# Greasy Centre, Charged Rim: Designing a Minibinder for an HlyD Family Protein

What does this site ask of a binder? The target is an HlyD family type I secretion membrane fusion protein from Ignavibacteria, possibly just one domain of it. The surface in question has a greasy centre, formed by the target's Met12, Met15, Met19, Leu22 and Leu109. Around it lies a polar and charged rim: Arg11, Arg21, Lys23 and Lys106 are positive, Glu107 is negative, and Ser18, Asn14, Asn85, Asn108 and Asn110 can hydrogen-bond. A binder must bury the centre without leaving the rim's charges poorly matched.

The starting design is a 65-residue minibinder of three helices. Helices 2 and 3, with the loop between them, face the target; helix 1 makes no steady contact with it. Structures and binding effects alike are computed here, not measured in an experiment.

Target sequence: MKILIVDDSARMRNMIKSMVRLKQKPQDTLEFFECSDGTDAINEYEKIHPDWLLMDIAMKNMNGLDASAIIKKRFPEAKIIIITNYDDAQFRLRALQSGIVHYILKENLNQIQEIINEPNLKRTF

Starting binder sequence: SKMKKYLEELEKLGLGSMPVVKKLIKEVLYAKDNGIEISDEDEKNIFDFAKEMAKEKKKALKEKQ

Predicted structure:
């Protein structure tokens, strides 16, 4: 399983990796790829074609919602989880309008595991 | 154990009862109970994050007053 993590904080990227590893099945292989910028994320997605893209919103050069919308438009199959400190109805609506159905607050990082490891999507919103 | 040290630190800071802290500790304990190998680095990363989020939440509550 290939996971691309996009957040301008190395500490946050390490935390996300740690949370994913907490429920890693022994038979699964995990490969983590990392970016700190939304513009780099678009290029890295094209190269890697990860199974999951974990995207922060607040970055200096390109907003994570804008980067995610570009990626989703180019690659409609992209599986994107927004991970953010912003509990904002307009941001949630923008994500949904781009076809992104997973929006997690950084206080709820435990939800990453449920999304990635869920064999069916009946628990999605 | 290192977990006991982490919990004692959170209690000293008055953060041990905060929902974000309880939630993340529960995930670590659940993983250990299911035989998942957790590195010292992963455990530290989760603890440090729980502490930082709890501090931010506590600060935000203070500023609303």

## Leu13Phe/Leu24Val/Ile25Val/Ala54Val

In the binder, Leu24 on helix 2 rests against the target's Met19. Leu13 on helix 1, Ile25 on helix 2 and Ala54 on helix 3 have no steady target contact. Is changing all four at once beneficial, detrimental or neutral?

Detrimental, according to the prediction, so the starting design remains the current lead. Val24 no longer reaches Met19, and the unchanged Ile46 loses its contact with Met15. A likely reason is that valine is smaller than leucine and fills less of the greasy centre, though the four mutations are not separated.

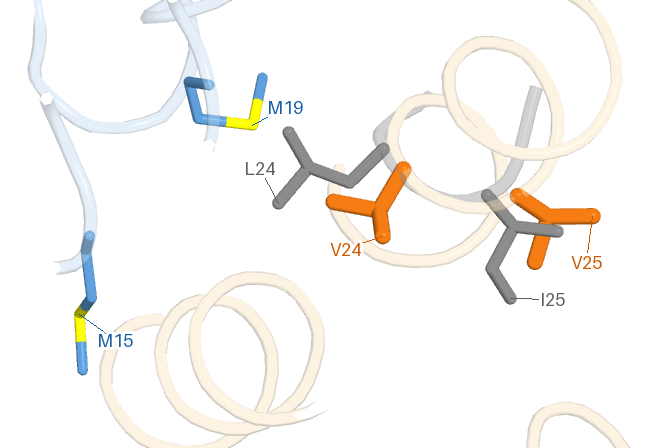
Close-up of Leu24Val and Ile25Val near the target's Met15 and Met19, with old side chains gray, new ones orange and target residues blue. Throughout, dashed lines are the polar contacts of just the one model drawn; the text counts only contacts that most of the models share.

## Lys23Arg/Tyr30Glu

Binder Lys23, on helix 2, hydrogen-bonds to the target's Asn108 and lies against Asn110. Tyr30, further along the helix, covers the target's Lys23. Say both are replaced: gain, loss or no real change in binding?

A gain is predicted, and this variant becomes the current lead. Arg23 keeps both earlier contacts and adds a hydrogen bond to the backbone of Glu107. Glu30 makes no steady contact in this model, while the neighbouring Glu27 now also touches Met19. Arginine's extra hydrogen-bonding capacity probably suits this polar edge, but the pair was tested together.

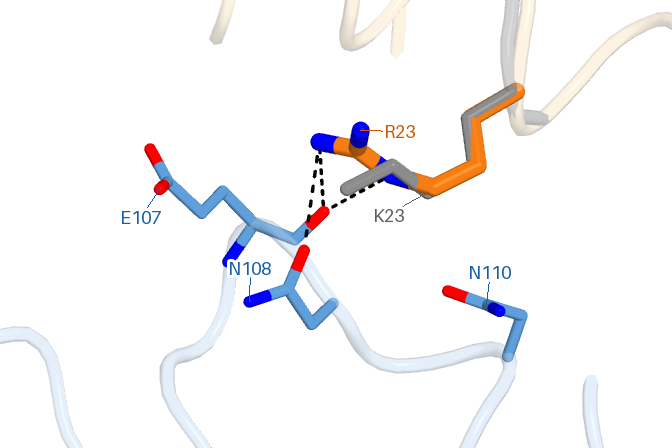
Close-up of Lys23Arg with the target's Glu107, Asn108 and Asn110.

## Val28Ile/Asp42Gln

Val28, on helix 2, only grazes the target's Leu22. Asp42, on helix 3, does more: it hydrogen-bonds to Ser18, lies against it, and forms a salt bridge with Arg21. Would this double variant bind the target any differently from the current lead?

Yes, much more weakly, the model suggests; the lead stays. The variant has no reliably predicted placement, so its new contacts cannot be read. Glutamine is neutral and cannot form a salt bridge with Arg21, which may contribute, but the extra bulk at position 28 is not ruled out.

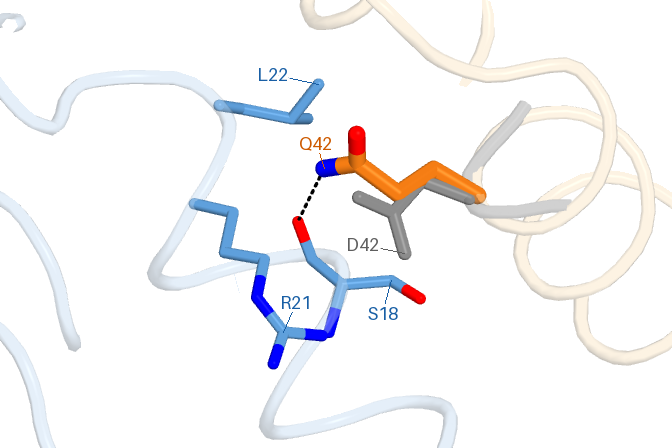
Close-up of Asp42Gln with the target's Ser18, Arg21 and Leu22.

## Ala31Ile/Phe49Arg

Ala31, on helix 2, sits against the target's Leu22. Phe49, on helix 3, is a central greasy contact, touching Met12, Met15, Lys106 and Leu109. Are these mutations together beneficial, detrimental or neutral?

Strongly detrimental, by prediction, and the lead is unchanged. Again the model gives no trustworthy pose. The plausible reason is that arginine puts a positive charge where an aromatic ring had met greasy side chains, with the positive Lys106 close by. Ala31Ile could also share the blame.

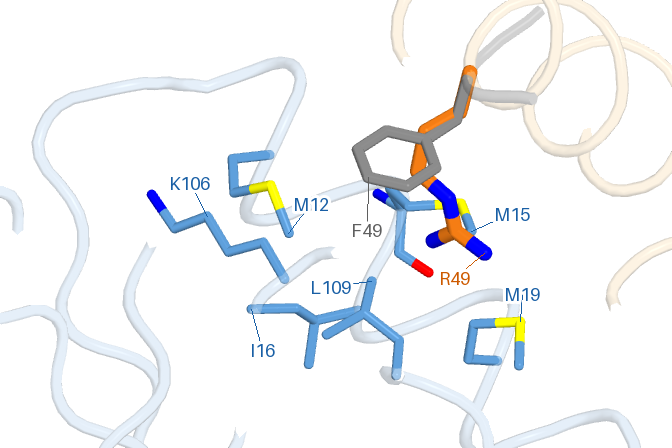
Close-up of Phe49Arg, laid onto the earlier design's pose, with the target's Met12, Met15, Ile16, Met19, Lys106 and Leu109.

## Lys5Asp/Ile38Val/Glu43Leu/Met53Arg

Ile38, in the loop between helices 2 and 3, touches the target's Leu22, and Met53, on helix 3, lies against Glu107. Lys5 on helix 1 and Glu43 on helix 3 have no steady target contact. Say all four change: gain, loss or no real change?

A gain is expected, and all four mutations are carried forward. Val38 still meets Leu22, while Arg53 trades the contact with Glu107 for a hydrogen bond to Asn85. A polar, charged side chain may suit this part of the rim better than methionine, but no single mutation can claim the improvement.

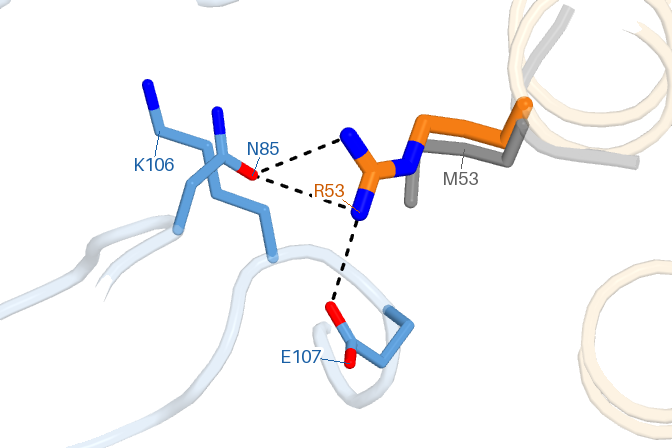
Close-up of Met53Arg with the target's Asn85, Lys106 and Glu107.

## Ala31Ile/Ile46Leu

Ala31 returns, still against the target's Leu22. Its partner is Ile46, on helix 3, which touches Met15, Ser18, Met19 and Leu22. Would this variant bind any differently from the current lead?

Yes, far more weakly, by prediction, so neither mutation is kept. Ile31 still meets Leu22, but Leu46 keeps only Met15. Elsewhere, Asp42 gains contact with Leu22, Val20 loses Glu107, and Leu24 loses both Met15 and Met19. The larger side chain at position 31 may disturb the packing, although the change at 46 could do so too.

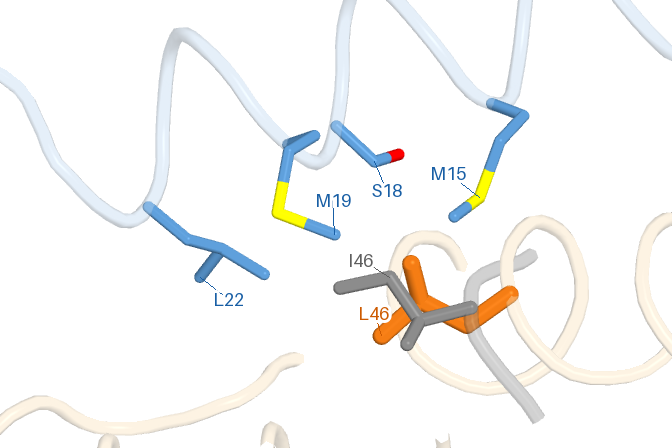
Close-up of Ile46Leu with the target's Met15, Ser18, Met19 and Leu22.

## Glu27Arg/Arg53Tyr

Glu27, on helix 2, forms a salt bridge with the target's Lys23 and lies against Met19 and Asn110. Arg53, on helix 3, hydrogen-bonds to Asn85. Is swapping both beneficial, detrimental or neutral?

Detrimental, the computation indicates, and the lead holds. Arg27 now places like charge near Lys23, though it still touches Asn110 and finds a salt bridge with Glu114. Tyr53 hydrogen-bonds to Glu107 and lies against it, and Asn45 gains contact with Asn14. Repulsion at Lys23 is a reasonable suspect, but the loss of Arg53 is not excluded.

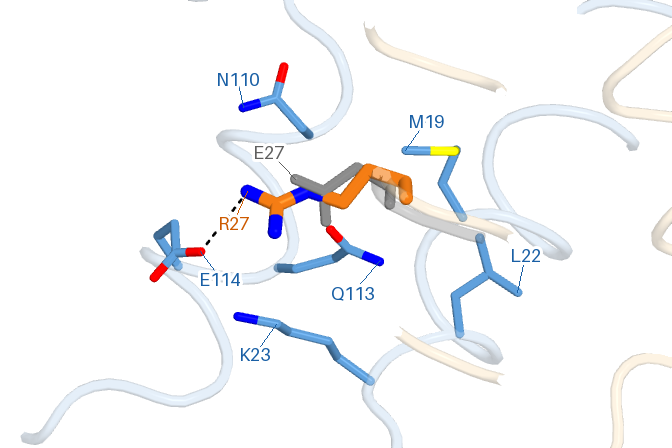
Close-up of Glu27Arg with the target's Met19, Leu22, Lys23, Asn110, Gln113 and Glu114.

## Asp42Gln/Arg53Lys

Here Asp42, with its hydrogen bond to Ser18 and salt bridge to Arg21, becomes glutamine once more. On the same helix 3, Arg53, bonded to Asn85, becomes lysine. Gain, loss or no real change in binding?

A loss is predicted, leaving the current lead in place. Gln42 still touches Ser18 and hydrogen-bonds to its backbone, but the salt bridge with Arg21 is gone. Lys53 keeps its hydrogen bond to Asn85. The contacts therefore point towards the missing negative charge at position 42, without proving it.

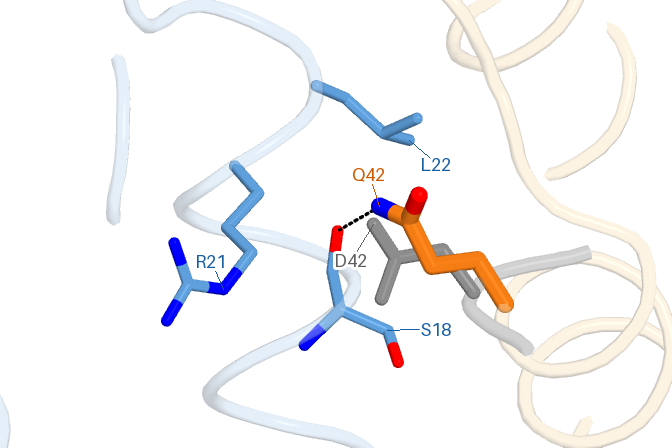
Close-up of Asp42Gln with the target's Ser18, Arg21 and Leu22.

## Ala54Gly

Ala54 sits on helix 3, away from any steady target contact. Would this lone mutation leave the binder binding any differently from the current lead?

Yes, more strongly, according to the model, and Gly54 joins the current lead. Glycine makes no steady target contact either, so the interface does not explain the gain. It is also a surprise, since glycine generally makes helices less stable than alanine does.

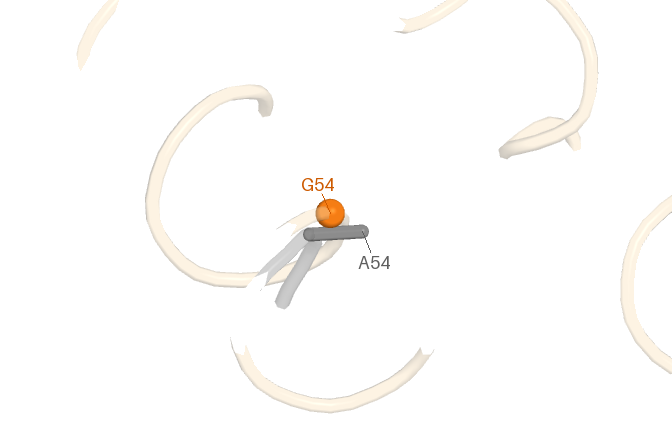
Close-up of Ala54Gly, where no target residue is close enough to be drawn.

## Leu7Ile

Leu7 is on helix 1, with no steady contact to the target. Is exchanging it for isoleucine beneficial, detrimental or neutral?

Neutral, as far as the prediction can tell, so the lead keeps Leu7. Ile7 also makes no steady target contact. The two side chains are similar in size and greasiness, which fits the absence of any clear effect.

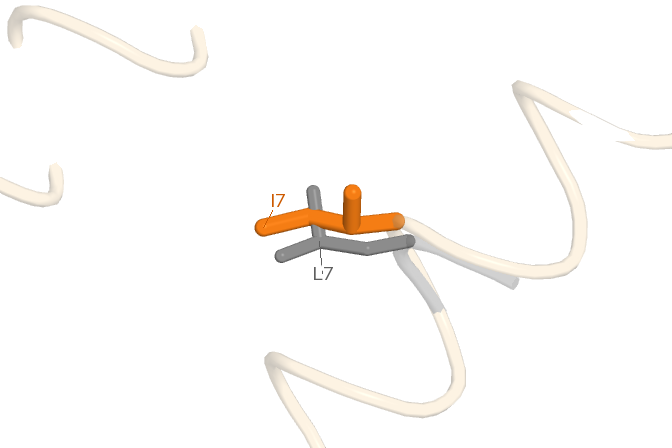
Close-up of Leu7Ile, where no target residue is close enough to be drawn.

## Ala60Glu

Ala60 lies towards the end of helix 3, again without a steady target contact. Say glutamate takes its place: gain, loss or no real change?

No real change is predicted, and Ala60 stays. Glu60 reaches nothing steady on the target. The added charge probably matters little to binding because it lies outside the interface.

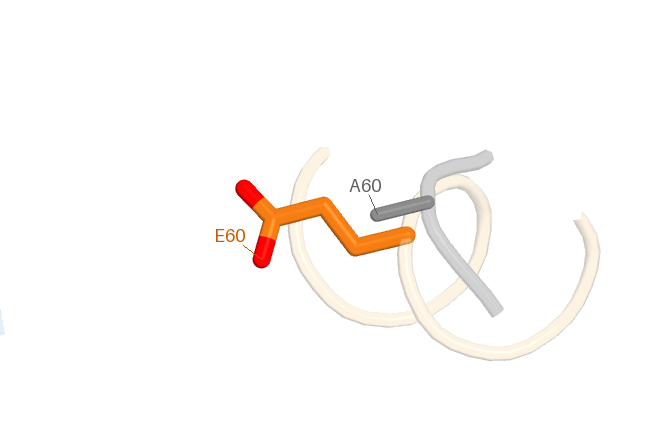
Close-up of Ala60Glu, where no target residue is close enough to be drawn.

## Asp42Glu/Asn45Gln

Both positions are on helix 3 and both meet the target's Ser18 through hydrogen bonds; Asp42 also has its salt bridge to Arg21. Each mutation keeps the chemical group and lengthens the side chain. Would the variant bind any differently from the current lead?

Yes, far more weakly, by prediction, and neither change is adopted. Glu42 retains all of the aspartate's contacts, but Gln45 gives up Ser18 and lies against Asn14. The backbone of binder Glu37 gains a hydrogen bond to Arg21, while Val38 and Ile46 both lose Leu22. The extra length may fit poorly here, so the right chemical group alone may not be enough.

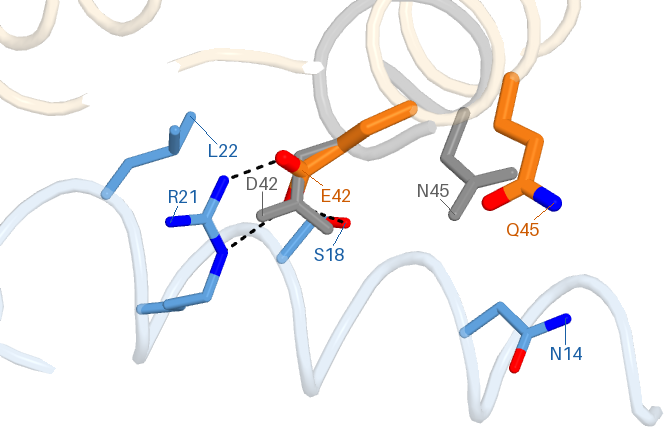
Close-up of Asp42Glu and Asn45Gln with the target's Asn14, Ser18, Arg21 and Leu22.

## Glu27Lys/Asn45Val/Phe49Leu/Glu52Tyr

Glu27 pairs with the target's Lys23 and touches Met19 and Asn110. On helix 3, Asn45 hydrogen-bonds to Ser18, Phe49 covers Met12, Met15, Lys106 and Leu109, and Glu52 just brushes Arg11. Are these four mutations beneficial, detrimental or neutral together?

Strongly detrimental, the model predicts, so the lead is retained. No dependable pose emerges, and new contacts cannot be described. Lys27 would give up the charge attraction to the target's Lys23, one likely cost among several that cannot be told apart.

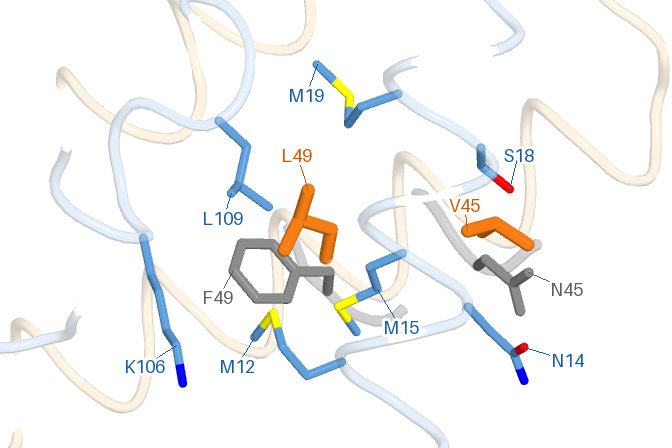
Close-up of Phe49Leu and Asn45Val with the target's Met12, Asn14, Met15, Ser18, Met19, Lys106 and Leu109.

## Arg23Asn/Asn45Thr/Ile46Leu/Lys57Phe

Binder Arg23 hydrogen-bonds to Asn108 and to the backbone of Glu107, while Lys57, on helix 3, forms a salt bridge with Glu107. Between them, Asn45 bonds to Ser18 and Ile46 covers Met15, Ser18, Met19 and Leu22. Say all four change: gain, loss or no real change?

A large loss is predicted, and the lead remains. Asn23 and Phe57 make no steady target contact. Thr45 touches Asn14 and Ser18 without the hydrogen bond, Leu46 keeps all four neighbours, and Leu24 loses Met15 and Met19. Removing two positive side chains near Glu107 probably hurts, though the mutations were not tried singly.

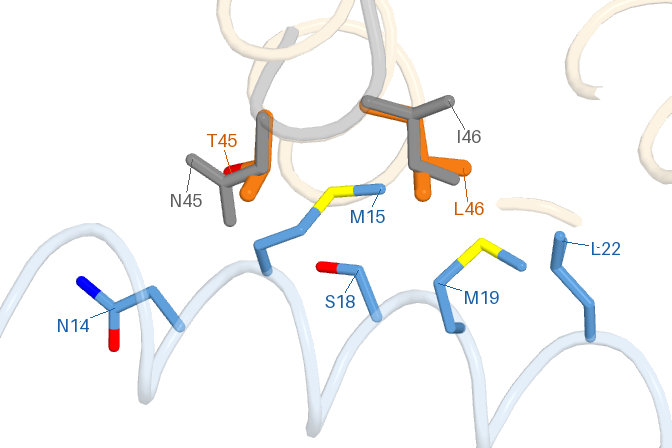
Close-up of Ile46Leu and Asn45Thr with the target's Asn14, Met15, Ser18, Met19 and Leu22.

## Leu24Ser

Leu24, on helix 2, lies against the target's Met15 and Met19 in the current lead. Would serine here, with nothing else altered, make the binder bind any differently?

Yes, much more weakly, the prediction says, so Leu24 is kept. Ser24 has no steady target contact, and Val20 also loses Glu107. With only one mutation, the effect belongs to this position: a small, polar side chain probably cannot replace leucine's greasy contact with the methionines.

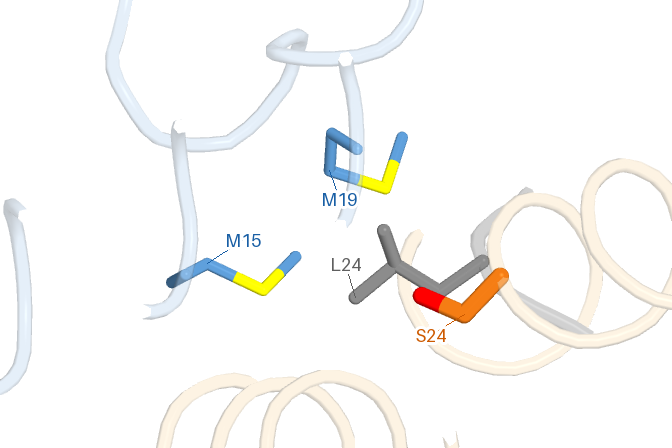
Close-up of Leu24Ser with the target's Met15 and Met19.

## Met18Ile/Glu37Lys/Glu56Ile/Lys58Leu

None of these residues has a steady target contact. Met18 is in the loop before helix 2, Glu37 is in the loop before helix 3, and Glu56 and Lys58 are on helix 3. Is the combination beneficial, detrimental or neutral?

Beneficial, by prediction, and all four mutations enter the lead. The new side chains also make no steady target contact, so the interface offers no explanation, and the contributions cannot be divided.

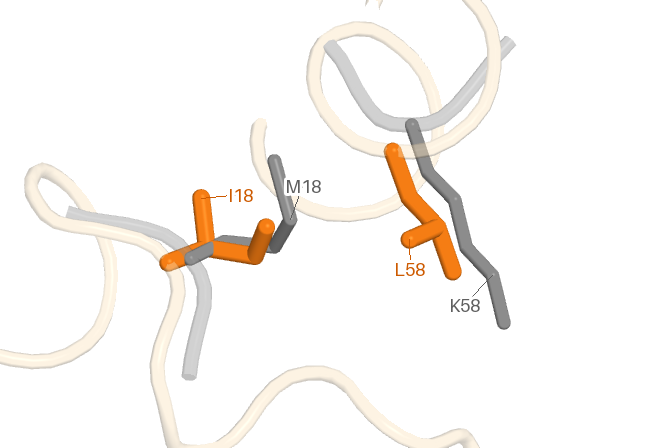
Close-up of Met18Ile and Lys58Leu, where no target residue is close enough to be drawn.

## The overall best design

Which design finishes ahead? It is this last variant, predicted to bind far better than the starting design. Its modelled interface is confident, and Glu30 now forms a salt bridge with the target's Lys23.

Final binder sequence: SKMKDYLEELEKLGLGSIPVVKRLIKEVLEAKDNGIKVSDEDLKNIFDFAKERGKIKLKALKEKQ

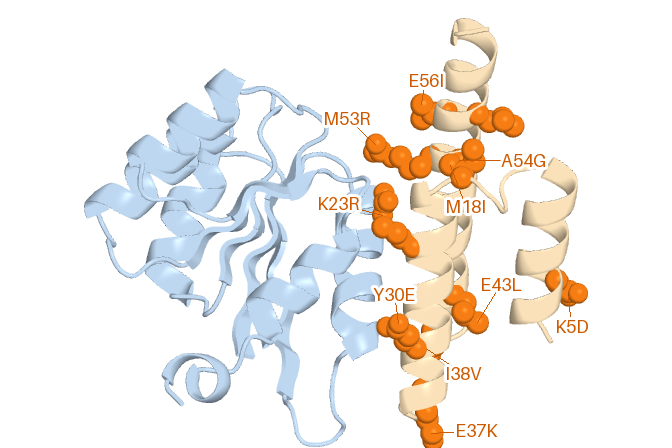
The whole final complex, with the target pale blue, the binder pale orange, and side chains that differ from the start shown as orange spheres.

## What does this target want from a binder?

For the greasy centre, the predictions favor a large hydrophobic side chain at binder position 24. Leucine has the clearest support, because serine alone causes a large predicted loss. Phenylalanine at 49 and isoleucine at 46 also look worth keeping: every variant that replaces either is predicted to be much weaker, though always with other mutations. Small alanine at 31 is favored on the same shared evidence.

For the rim, the charges should oppose the target's. Glutamate at 27 answers Lys23, aspartate at 42 answers Arg21, and lysine at 57 answers Glu107. Arginine at 23 and 53 belongs to improving combinations, and asparagine at 45 supplies a hydrogen bond to Ser18. Substitutions tried at 42 and 45 all sit in weaker variants, including ones that only lengthen the side chain, so size seems to matter as well as charge.

What should be avoided? Positive charge at 27, polar or shortened side chains at 24, and loss of the positive groups facing Glu107 are the main predicted risks. Away from the interface, positions 7 and 60 tolerate the changes tried, while glycine at 54 helps for reasons the contacts do not reveal.